Scientist: How does the starting antibody Fv sit on its target, a DUF2922 domain-containing protein?

Target: MKEWKISFFNKDGVQDSMTISADTCPSIEEAATLVRSKLYPVAAELDEVNLPDTVASPVAKTLKSQHSVEITAITEVA

Starting design: VH: QITLKESGPTLVKPTQTLTLTCTFSGFSLADTPTFDSWIRQPPGKALEWLASILSPTVKWYNPSLKSRLTVTKDTSKNQVVLTMTNMDPVDTATYYCARNLGPYPKYWGQGTLVTVSS VL: DIQMTQSPSSLSTSVGDRVTITCRASQDVRKYVAWYQQKPGKAPKLLIYDATSLQSGVASRFSGSGSGTDFTFTISSLQPEDVATYFCQQVSSTAHTFGQGTKLEIK

This is the structural model for those sequences.
């Protein structure tokens, strides 16, 4: 099991990160889902409840447009 | 109204492999990636997190148990499955599945007691 | 692994009393701590997430505070239905860990 560091700019334009364990590199969409769920758990839950009626939008785009949070890198931790 | 139900054997012998299935109702695993967790609790003891899964490729395991655990998600059956190898009497516990609020287990199944004995 | 040390391990007090339970993390976990209530034979119930945020439908007498390594869970006025075991949990690191629990009883 490898560790992966997801780097992102937060809503204030400051670099932040989170680390996860996975066998393969997360996709941008998986990383955005992880970041959204950790930073905005209530907003993420509301999206899940509304799924049949929600227009499918990429999570990374929504995270950037709604919260000003942008994924900048996904790197393997040695 | 999201509900989760654990299913699988309640009695296993030492060295056997345990397979537990969590079936979701009121929510579709196929429509959106969700965080789902397995947690156990030996009788009268603390909760111990076992594994979490977001997708077929993004999963976490308790480092002390990592070599014995496999978690998978079958979105077509709306199920999350835990496999734990080489069972021992110390693994006797109630096993819970949960759907998370962000990283936190929020919606829990009722749990299933698994007893490991000769 | 980040260890979560709860204290006290058990507590017996009276209806109406203020209850305080603490958790100390072995490393900085920022705000990523939850508190759960577990009654005998039942699954845990999430009460507090992100250290201070009250989960929807949870009574306002429950609260959480702290950040970094020191966290406190408070019941402002103990009610009979609050008899349970309470657990903290950190989710800052990849190995999510629970405290050992605090058994709360009414004297």
């Amino acid at each position: 099991m490898k560790e992966w560091k997801i780097s992102f700019f937060n809503k204030d334009g400051v670099q932040d990160s989170m680390t996860i364990s996975a066998d393969t590199c997360p996709s941008i969409e998986e990383a955005a889902t992880l970041v959204r769920s950790k930073l905005y758990p209530v907003a993420a839950e509301l999206d899940e409840v509304n799924l049949p009626d929600t227009v499918a939008s990429p999570v990374a785009k929504t995270l950037k447009s709604q919260h000003s949070v942008e994924i900048t890198a996904i790197t393997e931790v040695a | 109204q999201i509900t989760l139900k654990e299913s699988g054997p309640t009695l296993v012998k030492p060295t056997q492999t345990l397979t537990l299935t969590c079936t979701f109702s009121g929510f579709s695993l196929a429509d959106t990636p969700t965080f789902d967790s397995w947690i156990r609790q030996p009788p009268g003891k603390a909760l111990e997190w076992l594994a979490s899964i977001l997708s077929p490729t993004v999963k976490w395991y308790n480092p002390s148990l990592k070599s014995r655990l496999t978690v998978t998600k079958d979105t077509s059956k709306n199920q999350v499955v835990l496999t734990m190898t080489n069972m021992d009497p110390v693994d006797t516990a109630t096993y819970y599945c949960a759907r998370n609020l962000g990283p936190y287990p929020k919606y829990w199944g009722q749990g299933t007691l698994v007893t490991v004995s000769s | 692994d980040i260890q979560m040390t709860q204290s006290p391990s058990s507590l017996s007090t009276s209806v109406g009393d203020r209850v305080t339970i603490t958790c100390r993390a072995s490393q900085d976990v920022r705000k990523y701590v939850a508190w759960y209530q577990q009654k005998p034979g039942k699954a845990p119930k999430l009460l507090i997430y992100d250290a201070t945020s009250l989960q929807s439908g949870v009574a306002s007498r429950f609260s959480g505070s702290g950040s970094g390594t020191d966290f406190t869970f408070t019941i402002s006025s103990l009610q009979p239905e609050d008899v349970a075991t309470y657990f903290c949990q950190q989710v800052s690191s990849t190995a999510h860990t629970f405290g050992q629990g605090t058994k709360l009883e009414i004297k």

Colleague: The structures are predictions, and every effect on binding comes from a computed interface score rather than a measurement. Numbering runs sequentially along each chain, not by an antibody scheme.

The Fv lies mainly against the target's helices. Heavy-chain CDR-H3 meets the acidic target residues Glu45 and Glu48, while CDR-H2 covers target Glu30 and Leu34 and reaches the strand bearing Ile20 and Ser21. The light chain gathers around target Lys38, Pro41 and Val42.

Scientist: The first candidate combines heavy-chain Lys106Tyr with light-chain Tyr49Met and Val91Gln. How does it fare?

Colleague: It ranks far worse than the start. Originally, heavy-chain Lys106 forms a salt bridge with target Glu45, light-chain framework Tyr49 rests against target Pro41 and Val42, and the backbone of light-chain Val91 hydrogen-bonds to target Lys38. Losing the charge or the ring could hurt, but the candidate cannot be placed reliably, and no single change can be blamed.

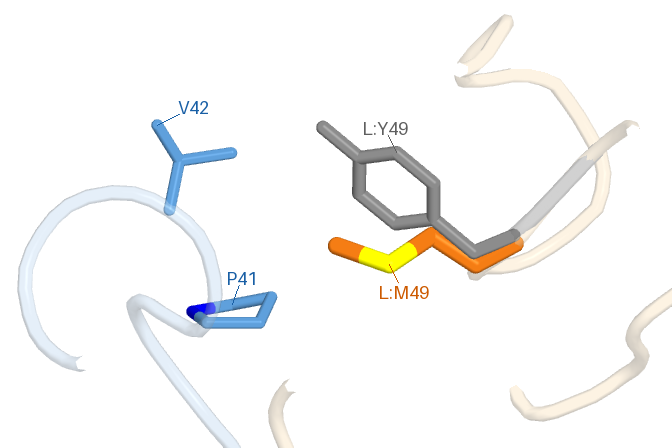
Light-chain Tyr49Met is overlaid on the earlier pose near target Pro41 and Val42, with the old side chain gray, the new one orange and target residues blue. These views use one predicted model apiece and draw its polar contacts as dashes; the text goes by what most predictions agree on, which may be fewer bonds.

Scientist: What about heavy-chain Gly102Phe, in CDR-H3?

Colleague: That scores far below the start. The glycine only grazes target Ser37 and Pro41, and the phenylalanine version has no dependable pose. There may be no room for a ring here, or the loop may need glycine's flexibility.

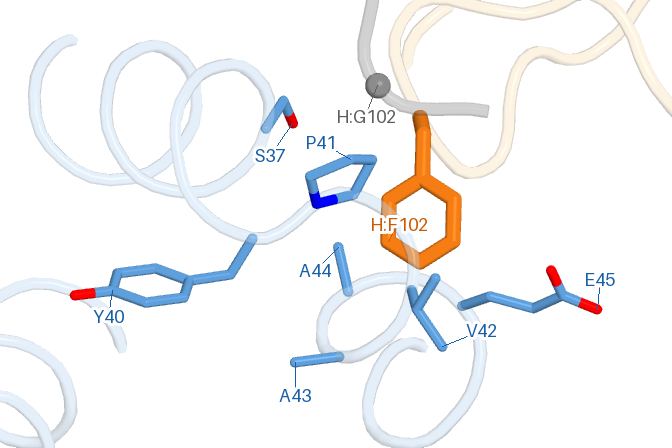
Heavy-chain Gly102Phe is shown with target Ser37 and the stretch from Tyr40 to Glu45.

Scientist: And heavy-chain Trp60Val, in CDR-H2?

Colleague: It is inferior to the start by the score. Tryptophan spans target Ile20 and Ser21 on the strand and Leu34 on the helix. Valine is probably too small to cover that surface, although the model leaves its placement uncertain.

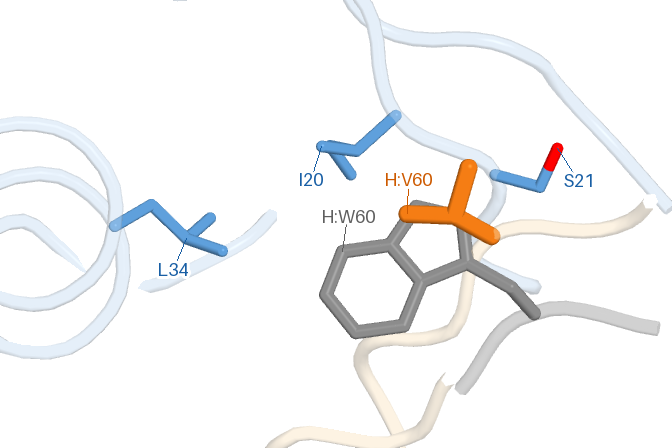
Heavy-chain Trp60Val appears beside target Ile20, Ser21 and Leu34.

Scientist: How does heavy-chain Arg99Tyr do?

Colleague: It ranks worse, so the start remains the current lead. This CDR-H3 arginine makes salt bridges with target Glu45 and Glu48. No trustworthy pose emerges with tyrosine, but a neutral ring would be a poor substitute for a positive charge facing those acids.

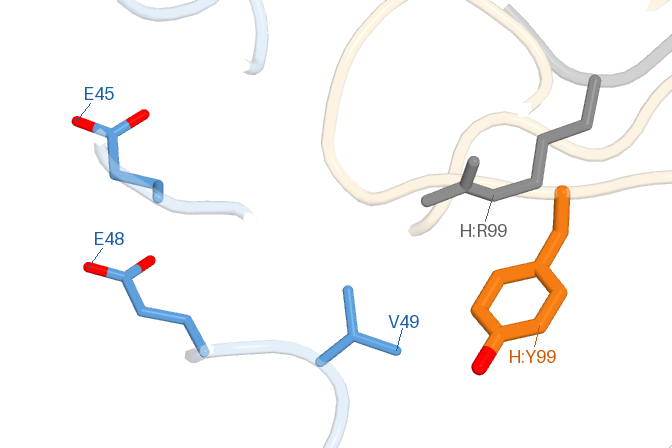
Heavy-chain Arg99Tyr is drawn with target Glu45, Glu48 and Val49.

Scientist: What happens with heavy-chain Phe35Leu, in CDR-H1?

Colleague: This candidate scores above the start and becomes the current lead. Phenylalanine lies against target Leu34 and Ser37, whereas leucine has no consistent target contact in this model. The hydrogen bond from heavy-chain Thr57 to target Glu30 also disappears, so the contacts do not explain the gain.

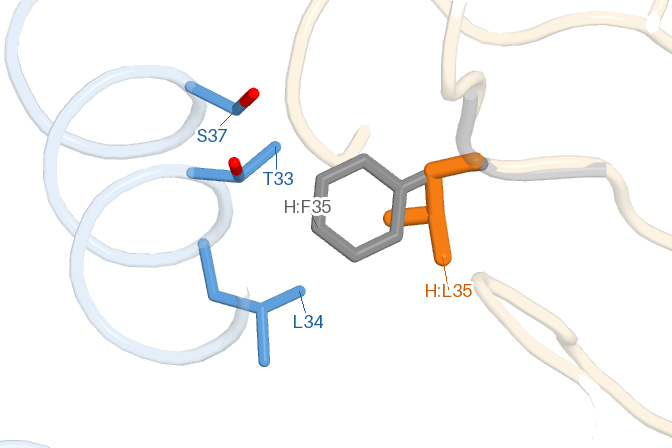
Heavy-chain Phe35Leu is shown near target Thr33, Leu34 and Ser37.

Scientist: On that background, what do heavy-chain Asp31Lys, Trp60Phe and Lys106Leu do together?

Colleague: They score about level with the current lead and are not kept. In CDR-H1, Asp31 has no settled partner, while Lys31 hydrogen-bonds to the backbone of target Glu48 and touches target Asp53. Phe60 retains tryptophan's contacts with target Ser21 and Leu34 and adds Ile20. Leu106 gives up the salt bridge to target Glu45.

Elsewhere, heavy-chain Thr57 regains its bond to target Glu30, and heavy-chain Thr32 loses contact with target Glu48. Gains and losses may be cancelling.

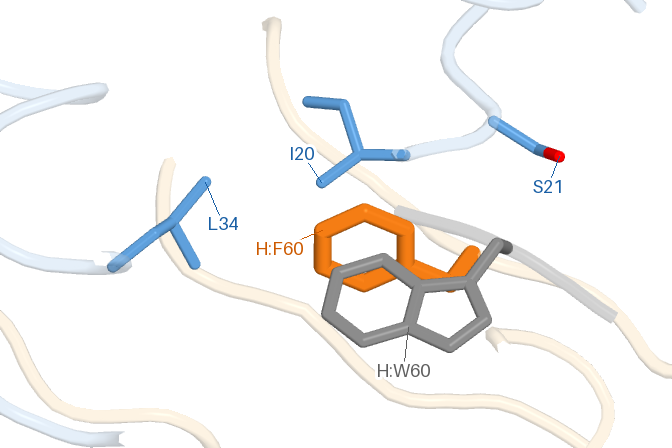
Heavy-chain Trp60Phe is drawn with target Ile20, Ser21 and Leu34.

Scientist: Where does heavy-chain Pro103Phe land?

Colleague: It is superior by the score and is carried forward. Proline touches only target Lys38, while phenylalanine also reaches Met18, Leu34 and Ser37. The ring plausibly fills a largely hydrophobic patch between strand and helix. Compare heavy-chain position 102: the same side chain has opposite effects at neighbouring CDR-H3 sites.

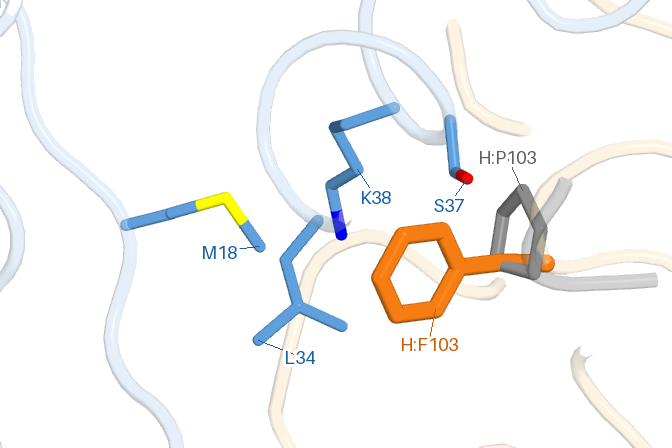
Heavy-chain Pro103Phe appears with target Met18, Leu34, Ser37 and Lys38.

Scientist: What about heavy-chain Phe27Tyr?

Colleague: The ranking is essentially unchanged, so phenylalanine stays. This CDR-H1 ring goes from brushing target Glu48 to resting against it more fully, which apparently adds little.

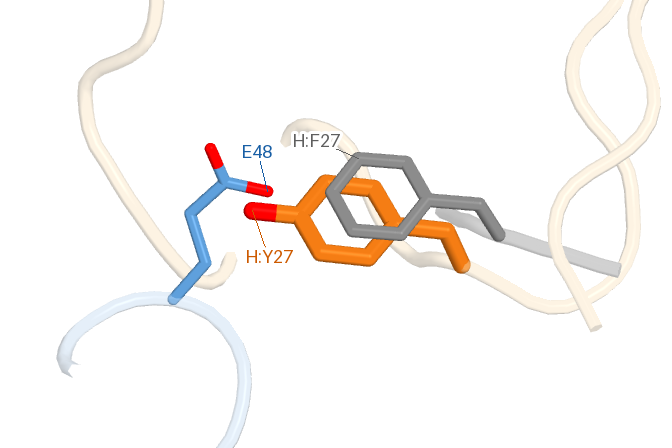
Heavy-chain Phe27Tyr is shown beside target Glu48.

Scientist: And heavy-chain Tyr107His?

Colleague: It roughly ties with the current lead and is set aside. Both side chains hydrogen-bond from CDR-H3 to target Glu45, suggesting that either polar ring can do the job.

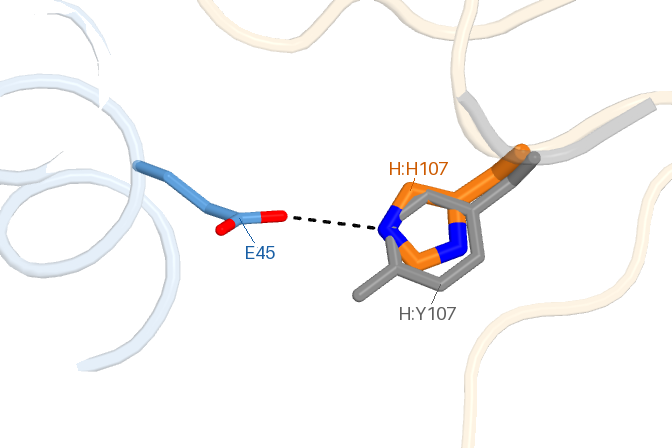
Heavy-chain Tyr107His is drawn with target Glu45.

Scientist: How does light-chain Lys31Ile compare?

Colleague: It scores about the same, and lysine is retained. Neither residue engages the target steadily from this CDR-L1 position, which probably explains why exchanging a charge for a hydrophobic group matters so little.

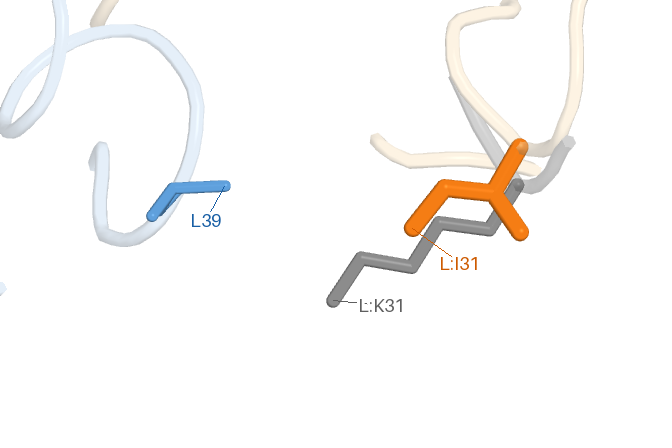
Light-chain Lys31Ile appears with target Leu39.

Scientist: What comes of combining heavy-chain Asp31Lys and Trp60Tyr with light-chain Tyr32Phe?

Colleague: The candidate ranks better, and all three changes enter the current lead. Where heavy-chain Asp31 has no stable contact, lysine hydrogen-bonds to the backbones of target Glu48 and Leu51 and forms a salt bridge with Asp53. A positive charge should suit that acidic region. Heavy-chain Tyr60 lies against target Ile20 and Ser21, whereas tryptophan in the preceding lead touches Leu34. Light-chain Phe32 keeps tyrosine's contact with target Lys38.

Other contacts appear too. The backbone of heavy-chain Lys59 hydrogen-bonds to target Ser21, heavy-chain Leu101 reaches target Val42, and light-chain Thr94 hydrogen-bonds to target Glu3. The credit belongs to the combination, since no change is isolated and Asp31Lys also occurs in a candidate that merely ties.

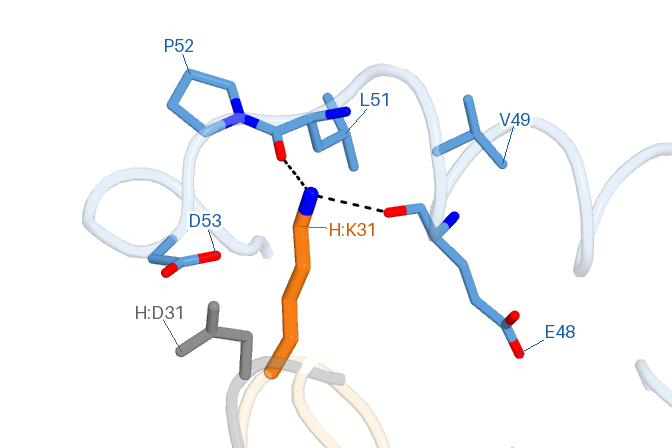
Heavy-chain Asp31Lys is shown with target Glu48, Val49, Leu51, Pro52 and Asp53.

Scientist: What does heavy-chain Leu35Pro do?

Colleague: It scores below the current lead, so leucine stays. In this background leucine does contact target Leu34, while proline only skims Leu34 and Ser37. The hydrogen bonds from heavy-chain Lys59 to target Ser21 and from light-chain Thr94 to target Glu3 are lost. Proline may distort the local backbone and shift how the Fv sits.

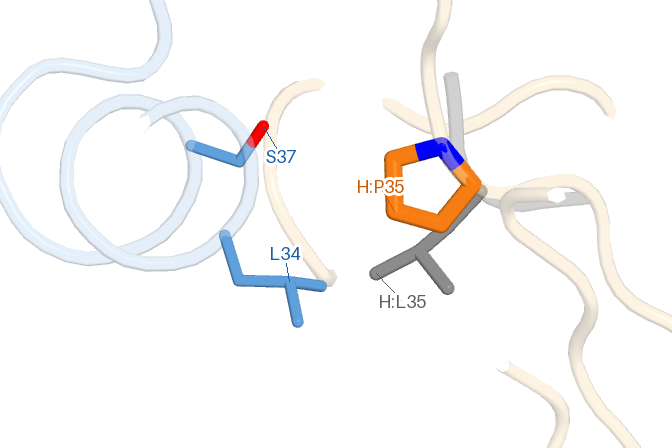
Heavy-chain Leu35Pro is drawn near target Leu34 and Ser37.

Scientist: How about heavy-chain Ser55Arg with light-chain Phe32Leu and Ser92Phe?

Colleague: By the score, that set is far inferior, and it is dropped. Heavy-chain Ser55 hydrogen-bonds to target Glu30, but arginine finds no lasting partner despite its complementary charge. Both light-chain positions keep their contacts with target Lys38, 32 through packing and 92 through its backbone.

Heavy-chain Tyr60 gains contact with target Leu34, but the backbone hydrogen bonds from heavy-chain Thr57 and Lys59 to target Asp23 and Ser21, respectively, vanish. The bulky arginine might push CDR-H2 off the strand edge, though the light-chain changes could also contribute.

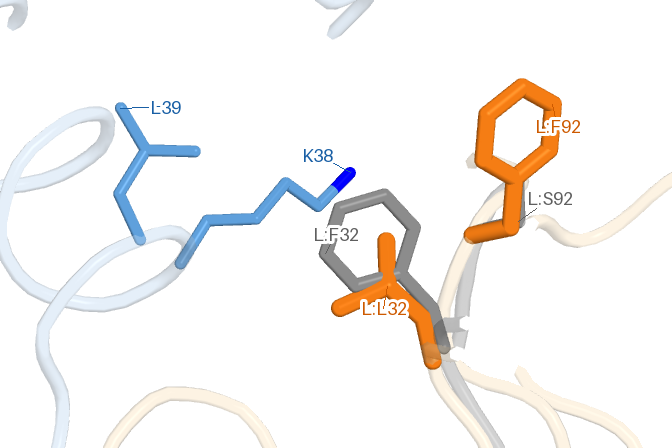
Light-chain Phe32Leu and Ser92Phe appear with target Lys38 and Leu39.

Scientist: And light-chain Thr94Asp, in CDR-L3?

Colleague: It ranks worse and is not adopted. Threonine lies along target Thr19, Ile20 and Ser21 and hydrogen-bonds to Glu3. Aspartate bonds to target Ser21 but puts a negative charge near Glu3, and heavy-chain Thr57 and Lys59 again lose their backbone bonds to the target. Repulsion and lost packing are likely causes.

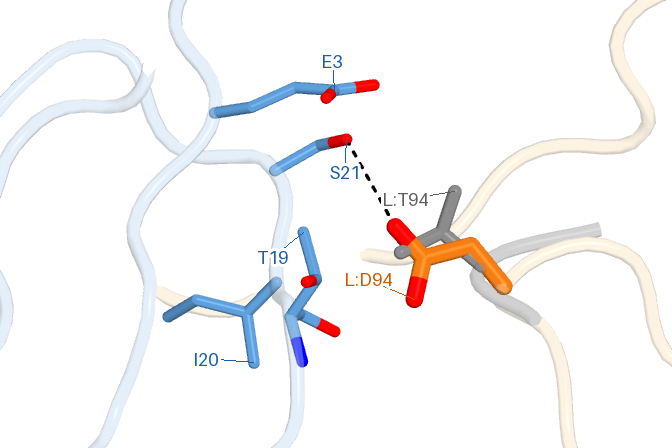
Light-chain Thr94Asp is shown with target Glu3, Thr19, Ile20 and Ser21.

Scientist: Where does light-chain Asp50Arg rank?

Colleague: About even with the current lead, which stands. The CDR-L2 aspartate has only marginal contact with target Lys38 and Pro41, while arginine hydrogen-bonds to the backbone of target Leu39. That bond may only just repay the cost of immobilising a long side chain.

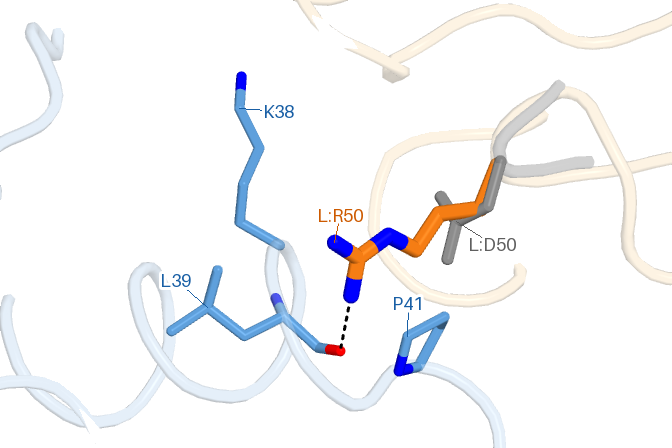
Light-chain Asp50Arg is drawn with target Lys38, Leu39 and Pro41.

Scientist: What about heavy-chain Tyr61Met?

Colleague: The score hardly moves, and tyrosine is kept. Its ring rests on target Met1, a contact the replacement does not maintain. That touch between CDR-H2 and the target's terminus seems to count for little.

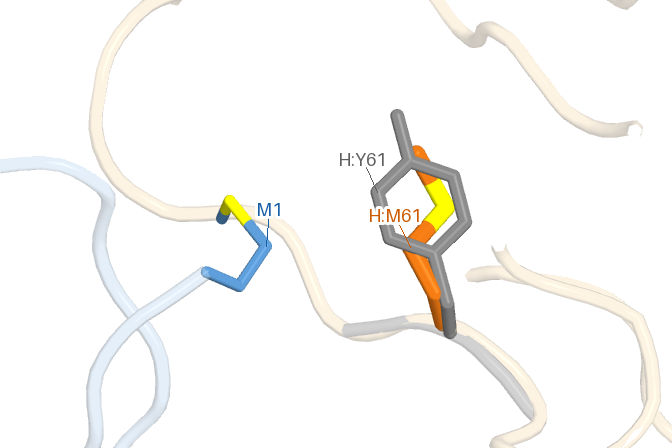
Heavy-chain Tyr61Met appears beside target Met1.

Scientist: Which design is best overall?

Colleague: The one carrying heavy-chain Asp31Lys, Phe35Leu, Trp60Tyr and Pro103Phe with light-chain Tyr32Phe. It ranks far better than the start, and its interface is predicted with confidence.

Final design: VH: QITLKESGPTLVKPTQTLTLTCTFSGFSLAKTPTLDSWIRQPPGKALEWLASILSPTVKYYNPSLKSRLTVTKDTSKNQVVLTMTNMDPVDTATYYCARNLGFYPKYWGQGTLVTVSS VL: DIQMTQSPSSLSTSVGDRVTITCRASQDVRKFVAWYQQKPGKAPKLLIYDATSLQSGVASRFSGSGSGTDFTFTISSLQPEDVATYFCQQVSSTAHTFGQGTKLEIK

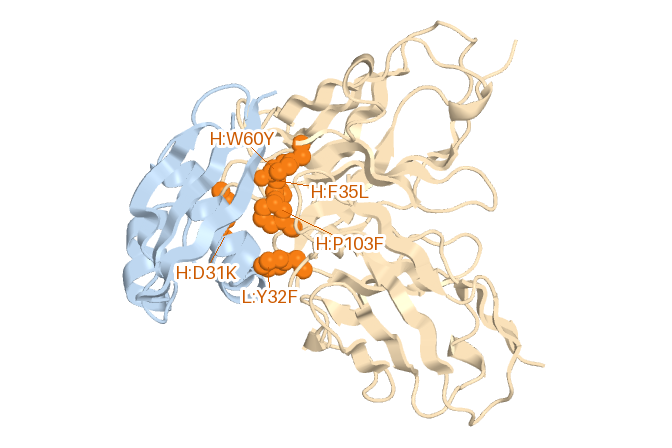
The whole final complex shows the target in pale blue and the binder in pale orange, with side chains that differ from the start as orange spheres.

Scientist: So what does this target want from a binder?

Colleague: The predictions favor hydrophobic packing between its strand and helix: phenylalanine at heavy-chain 103, an aromatic ring at heavy-chain 60, and leucine over phenylalanine or proline at heavy-chain 35. They also favor positive charge facing target Glu45, Glu48 and Asp53. The clearest case is heavy-chain Arg99, since the evidence on heavy-chain Lys31 and Lys106 comes only from combined changes.

The best model also keeps a small polar residue at heavy-chain 55 for target Glu30, the CDR-H2 backbone paired with target Ser21 and Asp23, and neutral threonine at light-chain 94. Light-chain rings at 32 and 49 cover target Lys38 and Pro41, respectively, while the CDR-L3 backbone bonds to that lysine.

For predicted binding, avoid bulk at heavy-chain 102, a small side chain at heavy-chain 60, loss of the charge at heavy-chain 99, and an acid beside target Glu3. Heavy-chain 27, 61 and 107 and light-chain 31 and 50 tolerate the substitutions tried, without a clear gain.